# A minibinder at the surface of a GGDEF domain-containing protein

Target sequence: PPPRRSGGFSLFLLDLNGFKQINDTYGHQMGDAVLKQVAYRLNNSIPSFDYRVFRMGGDEFAIILSSINSTEQMMMQRMIKQCFDHEFELSGDLRAKLNTSVGVSTYPLDSTNLSQLIHLADKNMYEMKFLQKSPSS

Starting binder sequence: MKIIKNPDGSVTVEDDKGEKKIISKKLREKFMKKFGLDENEEKDKGFLDFIAELALLYSDEEIEKMIK

Predicted complex (target, then binder):
Amino acid sequence: PPPRRSGGFSLFLLDLNGFKQINDTYGHQMGDAVLKQVAYRLNNSIPSFDYRVFRMGGDEFAIILSSINSTEQMMMQRMIKQCFDHEFELSGDLRAKLNTSVGVSTYPLDSTNLSQLIHLADKNMYEMKFLQKSPSS
Amino acid sequence: MKIIKNPDGSVTVEDDKGEKKIISKKLREKFMKKFGLDENEEKDKGFLDFIAELALLYSDEEIEKMIK
Repeated sequence: PPPRRSGGFSLFLLDLNGFKQINDTYGHQMGDAVLKQVAYRLNNSIPSFDYRVFRMGGDEFAIILSSINSTEQMMMQRMIKQCFDHEFELSGDLRAKLNTSVGVSTYPLDSTNLSQLIHLADKNMYEMKFLQKSPSS
Repeated sequence: MKIIKNPDGSVTVEDDKGEKKIISKKLREKFMKKFGLDENEEKDKGFLDFIAELALLYSDEEIEKMIK
């Protein structure tokens, strides 16, 4: 018999606002330490969901959520942002505040093509930044 | 999840329950070419792990359609 296949998934793409400044100001070793803290929070601070976190390179992360439910997508997005509510520890008592921008796409509802899913999540991430600046439109 | 590169260029992906799936060299090369990835580059390992996760969840046919 064929193996049981998974249903759909939600793809979250995260970009770290202010991360380049951390590298420029404090060096790449400190930036790497911050990225490890981000990964730790994302993996340990979002209870009750079936998800996996991936560092996609540089300051970008991806999350696969084993759900296509729009309410769960909204809750996940909120919880992702909450991981950035507290400052990140750099060295000794030095701390830095980071923010994240998050975009979401849904396989297979938005597309069955992975490049299109990534593009859409990236576009949604960018457009969220705009909406925060101009909420009345 | 464990990812082991085989001598023939394929990759064996093993989940936490010990279930294994082999991703063929051809499929891996197609994915790496599509997204401009190099398995020897540290910066690309996360994306490759991301695809390995999808390969555990979906059939080779479904993965082929995703990266078409």

The target was a GGDEF domain-containing protein from Gammaproteobacteria, and the binder a 68-residue miniprotein. All structures and binding effects described here were predicted by computation, not measured.

The target's strands offered a largely hydrophobic face of Phe9, Leu11, Phe54, Met56, Ile64 and Tyr107, along with the charged Arg52. Its helical Leu114 and Ile118 extended this surface, and its loops supplied hydrogen-bonding partners. The binder laid its second helix across the strands, with further contacts from its first and third helices and its loops. Each mutant was made from the incumbent, the best design up to that point.

## The flanking helices and the salt bridge

The first mutant combined K34Q and M66Q. Binder Lys34 had grazed target Ser115, while Met66 had rested against target Tyr107 and shared a backbone hydrogen bond with target Leu114. The pair appeared to impair predicted binding severely. No reliable bound arrangement emerged, and neither edit could be blamed alone.

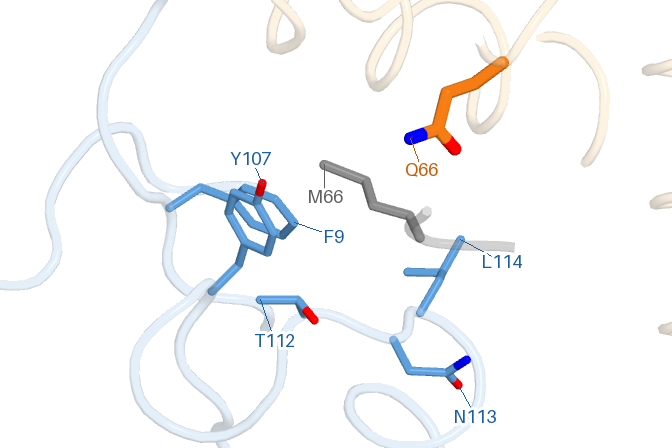
M66Q superposed on the earlier pose near target Tyr107 and Leu114, with the old side chain gray, the new one orange and target residues blue. Here and below, any dashes link polar atoms that lie close in one sampled model; the text goes by what most predictions agree on, which may be fewer bonds.

K34Y and E62K replaced residues that had only brushed target Ser115 and Tyr107, respectively. For this mutant, the computed affinity declined sharply. The binder could not be placed with confidence, which such slight original contacts did not explain.

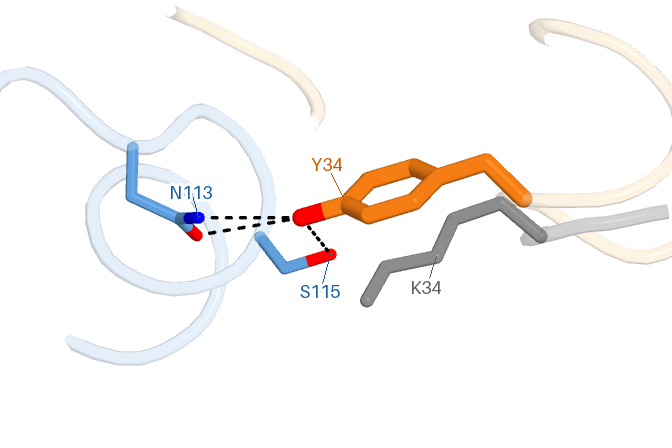
K34Y beside target Asn113 and Ser115.

E53V came with K65R. Binder Glu53 had formed a salt bridge with target Arg52 and lain against target Phe54 and Ile64, while Lys65 had skimmed target Thr112 and Asn113. Due to these edits, the modelled interaction was undermined. Val53 still met Arg52 and Ile64 but lost the salt bridge and Phe54, Arg65 grazed only Thr112, and packing loosened at binder Phe50 and Leu54. The missing charge pair was a plausible cause, though it was not isolated.

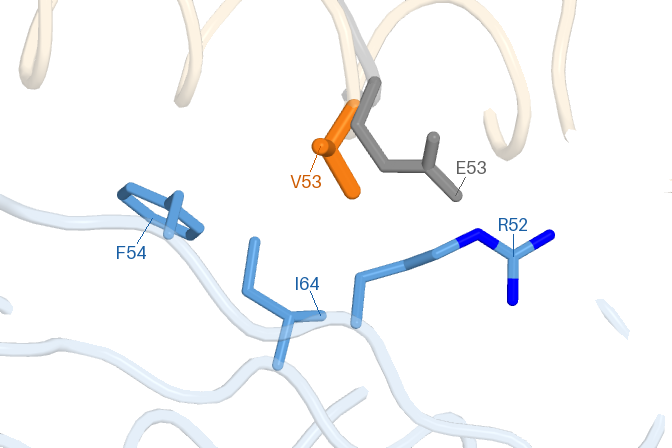
E53V among target Arg52, Phe54 and Ile64.

## The end of the second helix

L57R changed a leucine that had scarcely reached target Arg5. As far as predicted binding went, the edit was beneficial, and the mutant became the incumbent. Arg57 formed a hydrogen bond with target Ser66, despite lying near the like charge of target Arg4. A long hydrogen-bond donor probably suited this polar rim better than a hydrocarbon with little to touch.

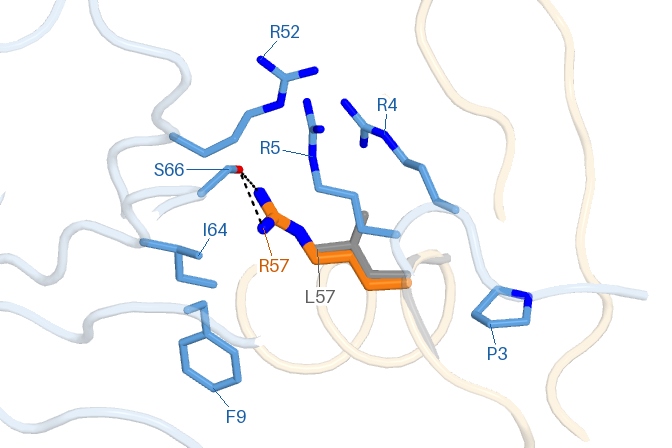
L57R near target Arg4, Arg5 and Ser66.

F35M and R57Q altered the ring that leaned on target Leu114 and the arginine bonded to target Ser66. Against the target, they made for a far worse predicted binder. Met35 still touched Leu114 and added target Ser115, and binder Phe31 also reached Leu114, but Gln57 merely brushed target Ile64 and Ser66. Losing the hydrogen bond may have outweighed the added packing.

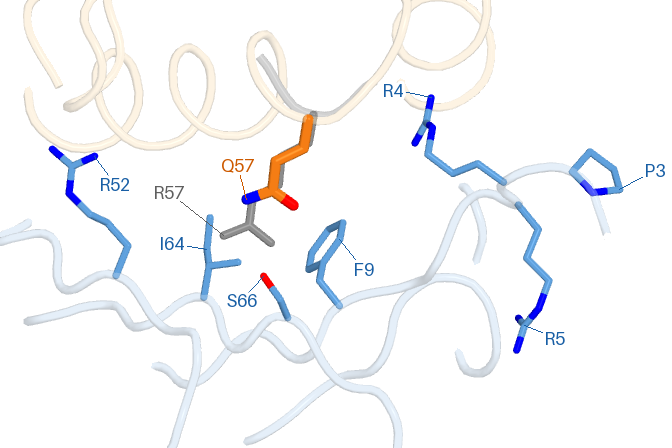
R57Q near target Arg4, Ile64 and Ser66.

Y58I replaced a loop tyrosine that had nestled against target Phe9 and Tyr107 and hydrogen-bonded to the backbone of target Gly7. The edit appeared to impair modelled binding greatly. Ile58 kept only Tyr107, and new contacts from binder Arg57, Glu62 and Met66 did not compensate. Tyrosine probably served twice here, its ring meeting aromatic neighbours and its hydroxyl reaching the backbone.

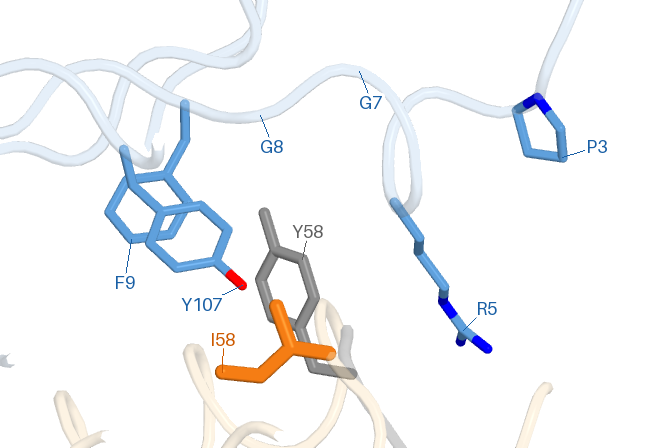
Y58I with target Gly7, Phe9 and Tyr107.

## The hydrophobic face and its borders

D15L and L54F came together. Binder Asp15 had no persistent target contact, whereas Leu54 had sat among target Phe9, Ile64 and Leu114. For this mutant, the predicted affinity fell steeply. No dependable pose was found. The larger ring may have crowded the interface, although an effect of Leu15 on the binder's fold could not be excluded.

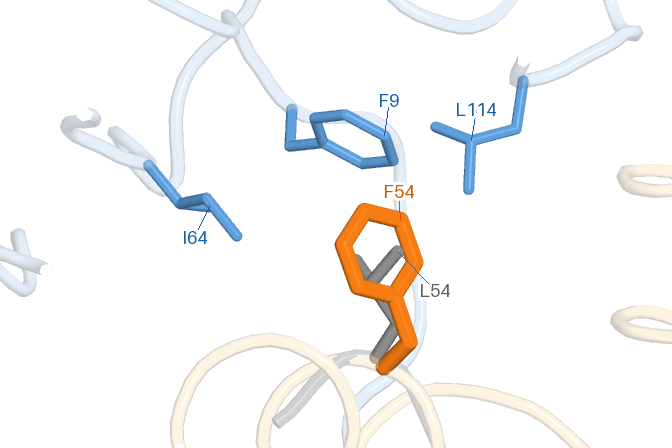
L54F among target Phe9, Ile64 and Leu114.

F50N was paired with R57P. Binder Phe50 had spanned target Leu11, Phe54, Met56, Ile64 and Leu114, and Arg57 had bonded to target Ser66. Due to the two edits, the computed interaction was badly undermined. The binder's placement became uncertain. Either edit could have sufficed, since asparagine is costly to bury among hydrophobic groups and proline disrupts helices.

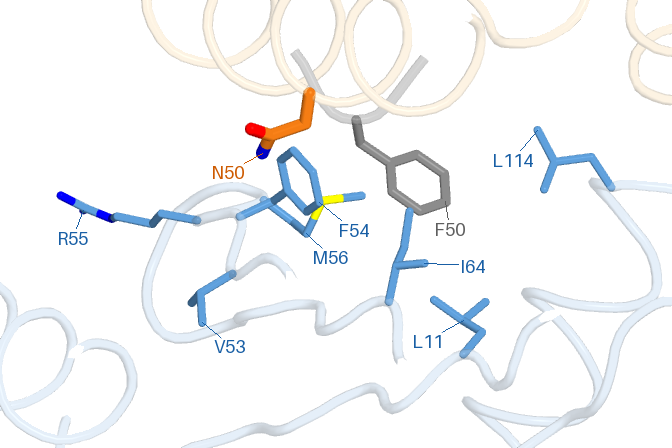
F50N superposed on the earlier pose, facing target Leu11, Phe54, Met56 and Ile64.

E53L and M66Y replaced the salt-bridge partner of target Arg52 and the methionine lying on target Tyr107. As far as expected binding went, the combination was highly detrimental. Without a credible complex, the lost charge and the added bulk both remained possible causes.

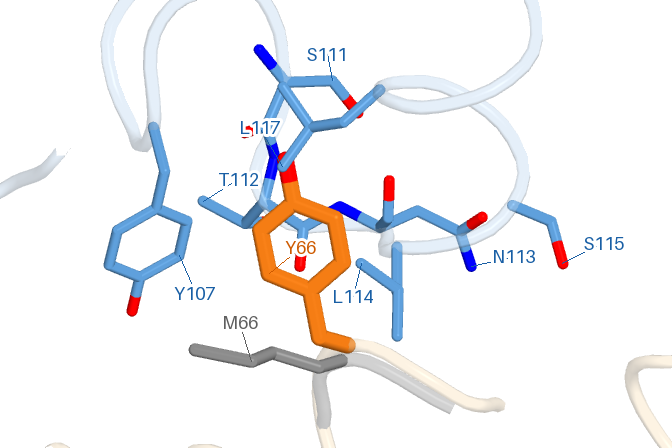
M66Y superposed on the earlier pose beside target Tyr107, Asn113 and Leu114.

K34A alone shortened the lysine that had grazed target Ser115. It made for a worse predicted binder. Ala34 settled against target Leu114 and Ser115, and binder Phe31 and Phe35 gained contacts, while binder Leu54 lost Leu114. The binder may have shifted unfavorably, but the contacts did not clearly explain the decline.

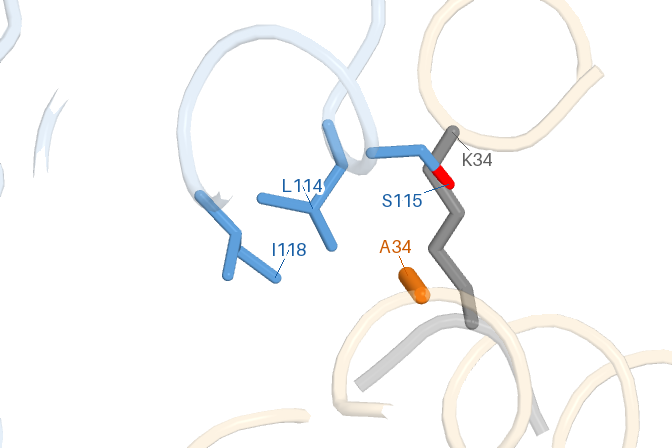
K34A near target Leu114, Ser115 and Ile118, with the old binder superposed on the new pose.

F50E and Y58P exchanged the ring at the centre of the hydrophobic face and the tyrosine engaging target Gly7, Phe9 and Tyr107. Together they appeared to impair predicted binding drastically. No trustworthy pose remained. Losing Tyr58 had already proved costly alone, and a carboxylate on the hydrophobic face probably added to the penalty.

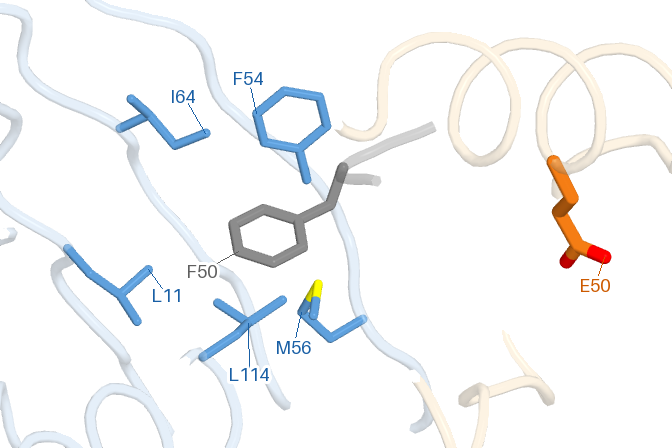
F50E superposed on the earlier pose near target Leu11, Phe54, Met56 and Ile64.

F47Q accompanied L54F. Binder Phe47 had covered target Met56 and Ile118, and Leu54 had touched target Phe9, Ile64 and Leu114. For this mutant, the modelled affinity declined heavily. Gln47 traded its packing for a hydrogen bond to the Met56 backbone, while the new ring at 54 kept leucine's partners. Binder Phe31, Phe35 and Leu37 gained contacts, but Phe50 lost target Leu114 and Glu53 lost target Ile64. Reduced hydrophobic cover and a displaced second helix were both plausible reasons.

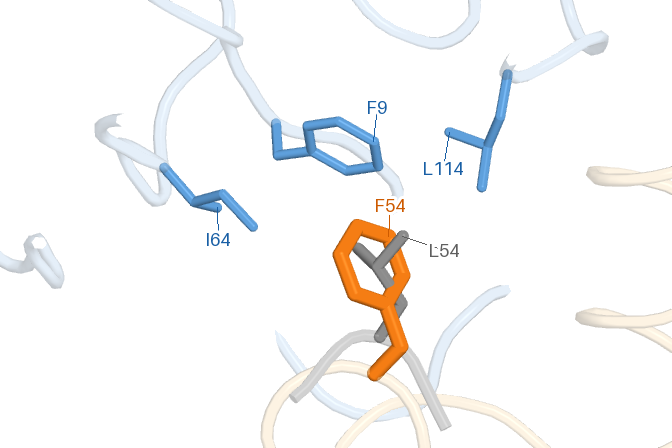
L54F facing target Phe9, Ile64 and Leu114.

F50M and I51M changed the broadly packed central ring and a neighbour that had only skimmed target Leu114. Due to these edits, the predicted interaction was reinforced, and both joined L57R in the incumbent. Met50 touched just target Phe54 and Ile64, and Met51 had no lasting target contact. Binder Phe31 gained target Leu114, while Leu54 lost it and Glu53 lost Ile64. These contacts did not explain the gain. A flexible side chain may have seated the helix more comfortably, but neither edit could be credited alone.

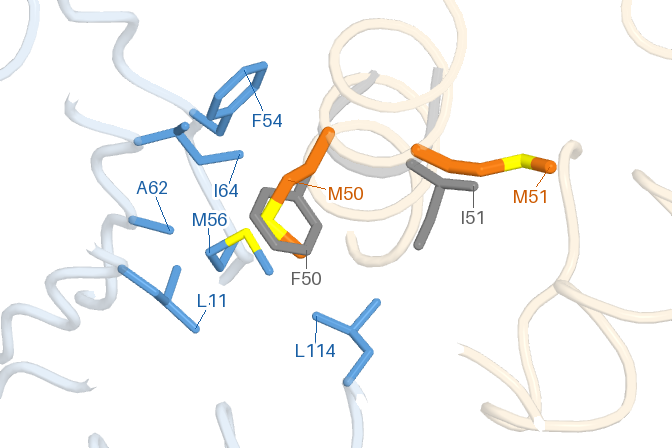
F50M and I51M near target Phe54, Met56, Ile64 and Leu114.

## The third helix and the surrounding scaffold

M66V replaced the methionine that lay on target Tyr107 and bonded through its backbone to target Leu114. As far as computed binding went, the edit was strongly detrimental. Val66 preserved both contacts and even added packing against Leu114, so the contacts gave no explanation. Methionine's unbranched, hydrophobic chain may have suited this helical position in a way that valine, glutamine and tyrosine did not.

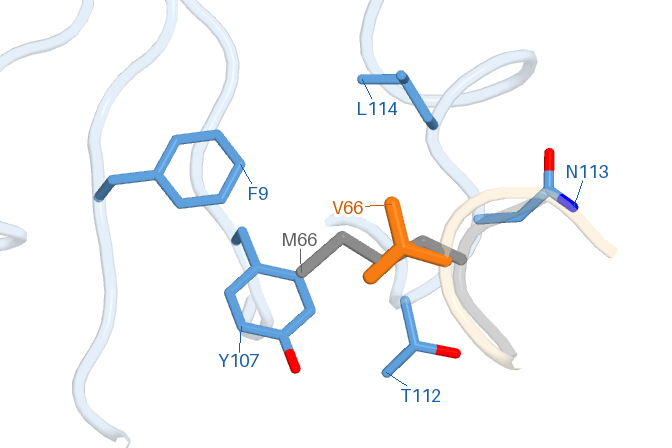
M66V beside target Tyr107 and Leu114.

A52G removed a methyl group from a second-helix residue with no regular target partner. It made for an essentially unchanged predicted binder, and the incumbent stayed. Gly52 also made no steady contact, and the helix apparently tolerated the extra flexibility.

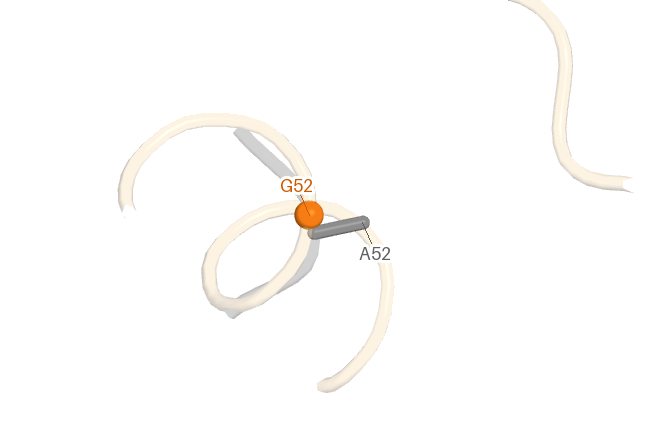
A52G, with no target residue close enough to draw.

I4T and L48F altered residues of the binder's first strand and second helix, neither in sustained contact with the target. They appeared to have little effect on predicted binding and were not kept. Both new side chains stayed off the interface, which probably explained the indifference, although target Leu114 exchanged binder Phe31 for Leu54 as a partner.

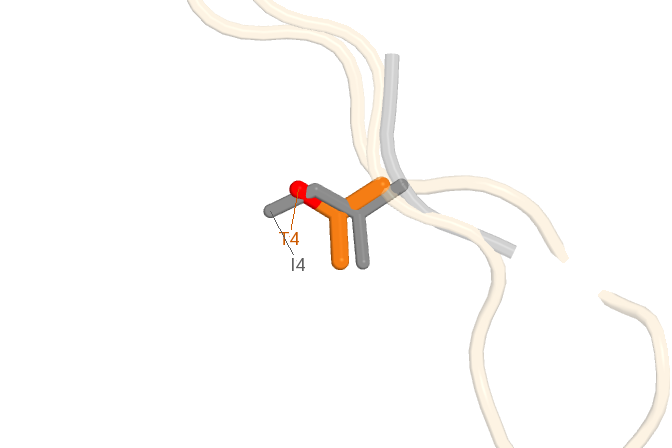
I4T, with no target residue within drawing range.

## The binding face of the second helix

M50G and R57K changed the methionine resting on target Phe54 and Ile64 and the arginine bonded to target Ser66. For this mutant, the expected affinity dropped sharply. No convincing complex was obtained. Glycine presumably left the hydrophobic patch uncovered, and lysine may not have reproduced arginine's hydrogen bond despite sharing its charge.

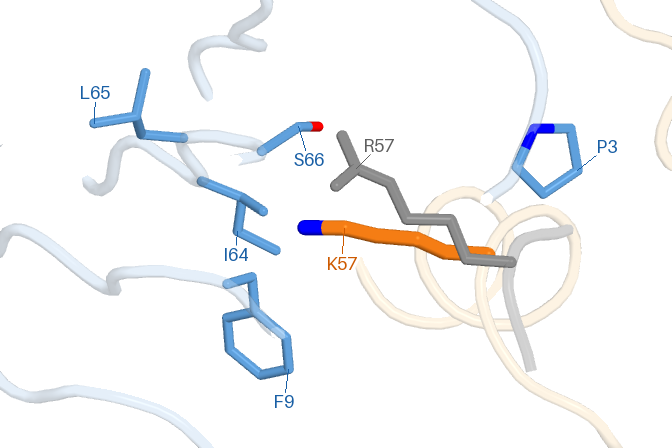
R57K superposed on the earlier pose near target Ile64 and Ser66.

D16M and M50I replaced a loop aspartate without steady target contact and the same central methionine. The modelled interaction was largely undisturbed, and the incumbent was retained. Met16 stayed off the interface, while Ile50 met target Phe54, Met56 and Ile64. Position 50 thus seemed to need hydrophobic character more than one exact shape.

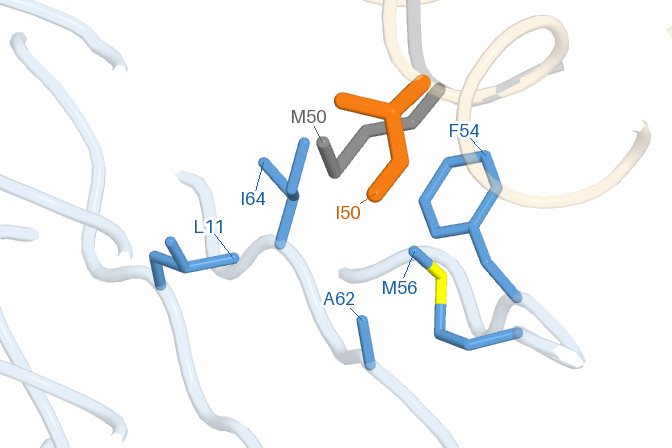
M50I facing target Phe54, Met56 and Ile64.

F47D was combined with L54F. Binder Phe47 had lain over target Met56 and Ile118, and Leu54 against target Phe9 and Ile64. As far as predicted binding went, the pair was severely detrimental. The binder had no well-defined placement. A charge facing hydrophobic residues was one likely liability, and the larger ring at 54, never tried alone, was another.

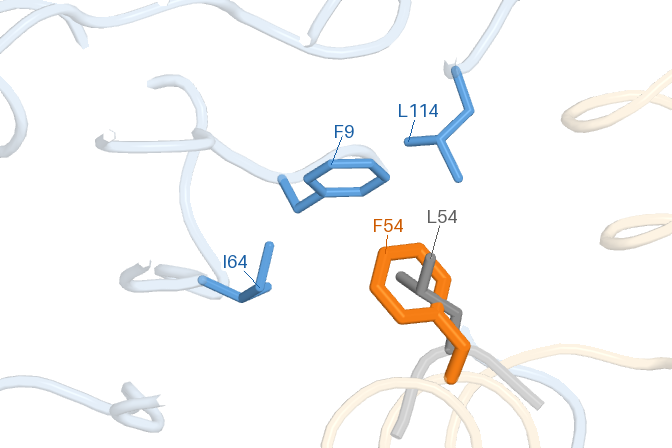
L54F alongside target Phe9, Ile64 and Leu114.

## The interface as a whole

The best design carried F50M, I51M and L57R. Its predicted binding was far better than that of the starting design, and its interface was modelled with confidence.

Final binder sequence: MKIIKNPDGSVTVEDDKGEKKIISKKLREKFMKKFGLDENEEKDKGFLDMMAELALRYSDEEIEKMIK

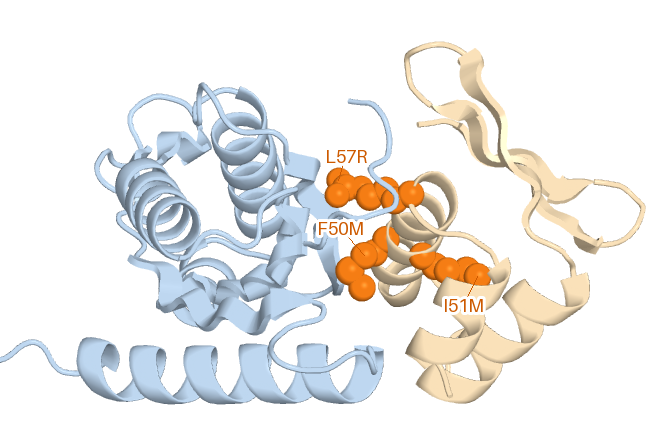
The whole final complex, with the target pale blue, the binder pale orange and the side chains that differ from the start as orange spheres.

The predictions favored a hydrophobic stripe along the binder's second helix: Phe47 over target Met56 and Ile118, methionine or isoleucine at 50 over target Phe54 and Ile64, and Leu54 against target Phe9 and Ile64. Polar contacts bordered it, with binder Glu53 paired to target Arg52 and binder Arg57 bonded to target Ser66. Binder Phe31 and Phe35 covered target Leu114, and the backbones of binder Met66 and Lys68 bonded to target Leu114 and Asn113. Single edits gave the clearest support for arginine at 57, tyrosine at 58 beside target Gly7, Phe9 and Tyr107, methionine at 66 on target Tyr107, and lysine at 34 despite its slight contact.

The predictions disfavored β-branched replacements at 58 and 66 and alanine at 34. On the less direct evidence of paired edits, they also disfavored polar or charged side chains at 47 and 50, glycine at 50, phenylalanine at 54, loss of the acid at 53, and proline at 57 or 58.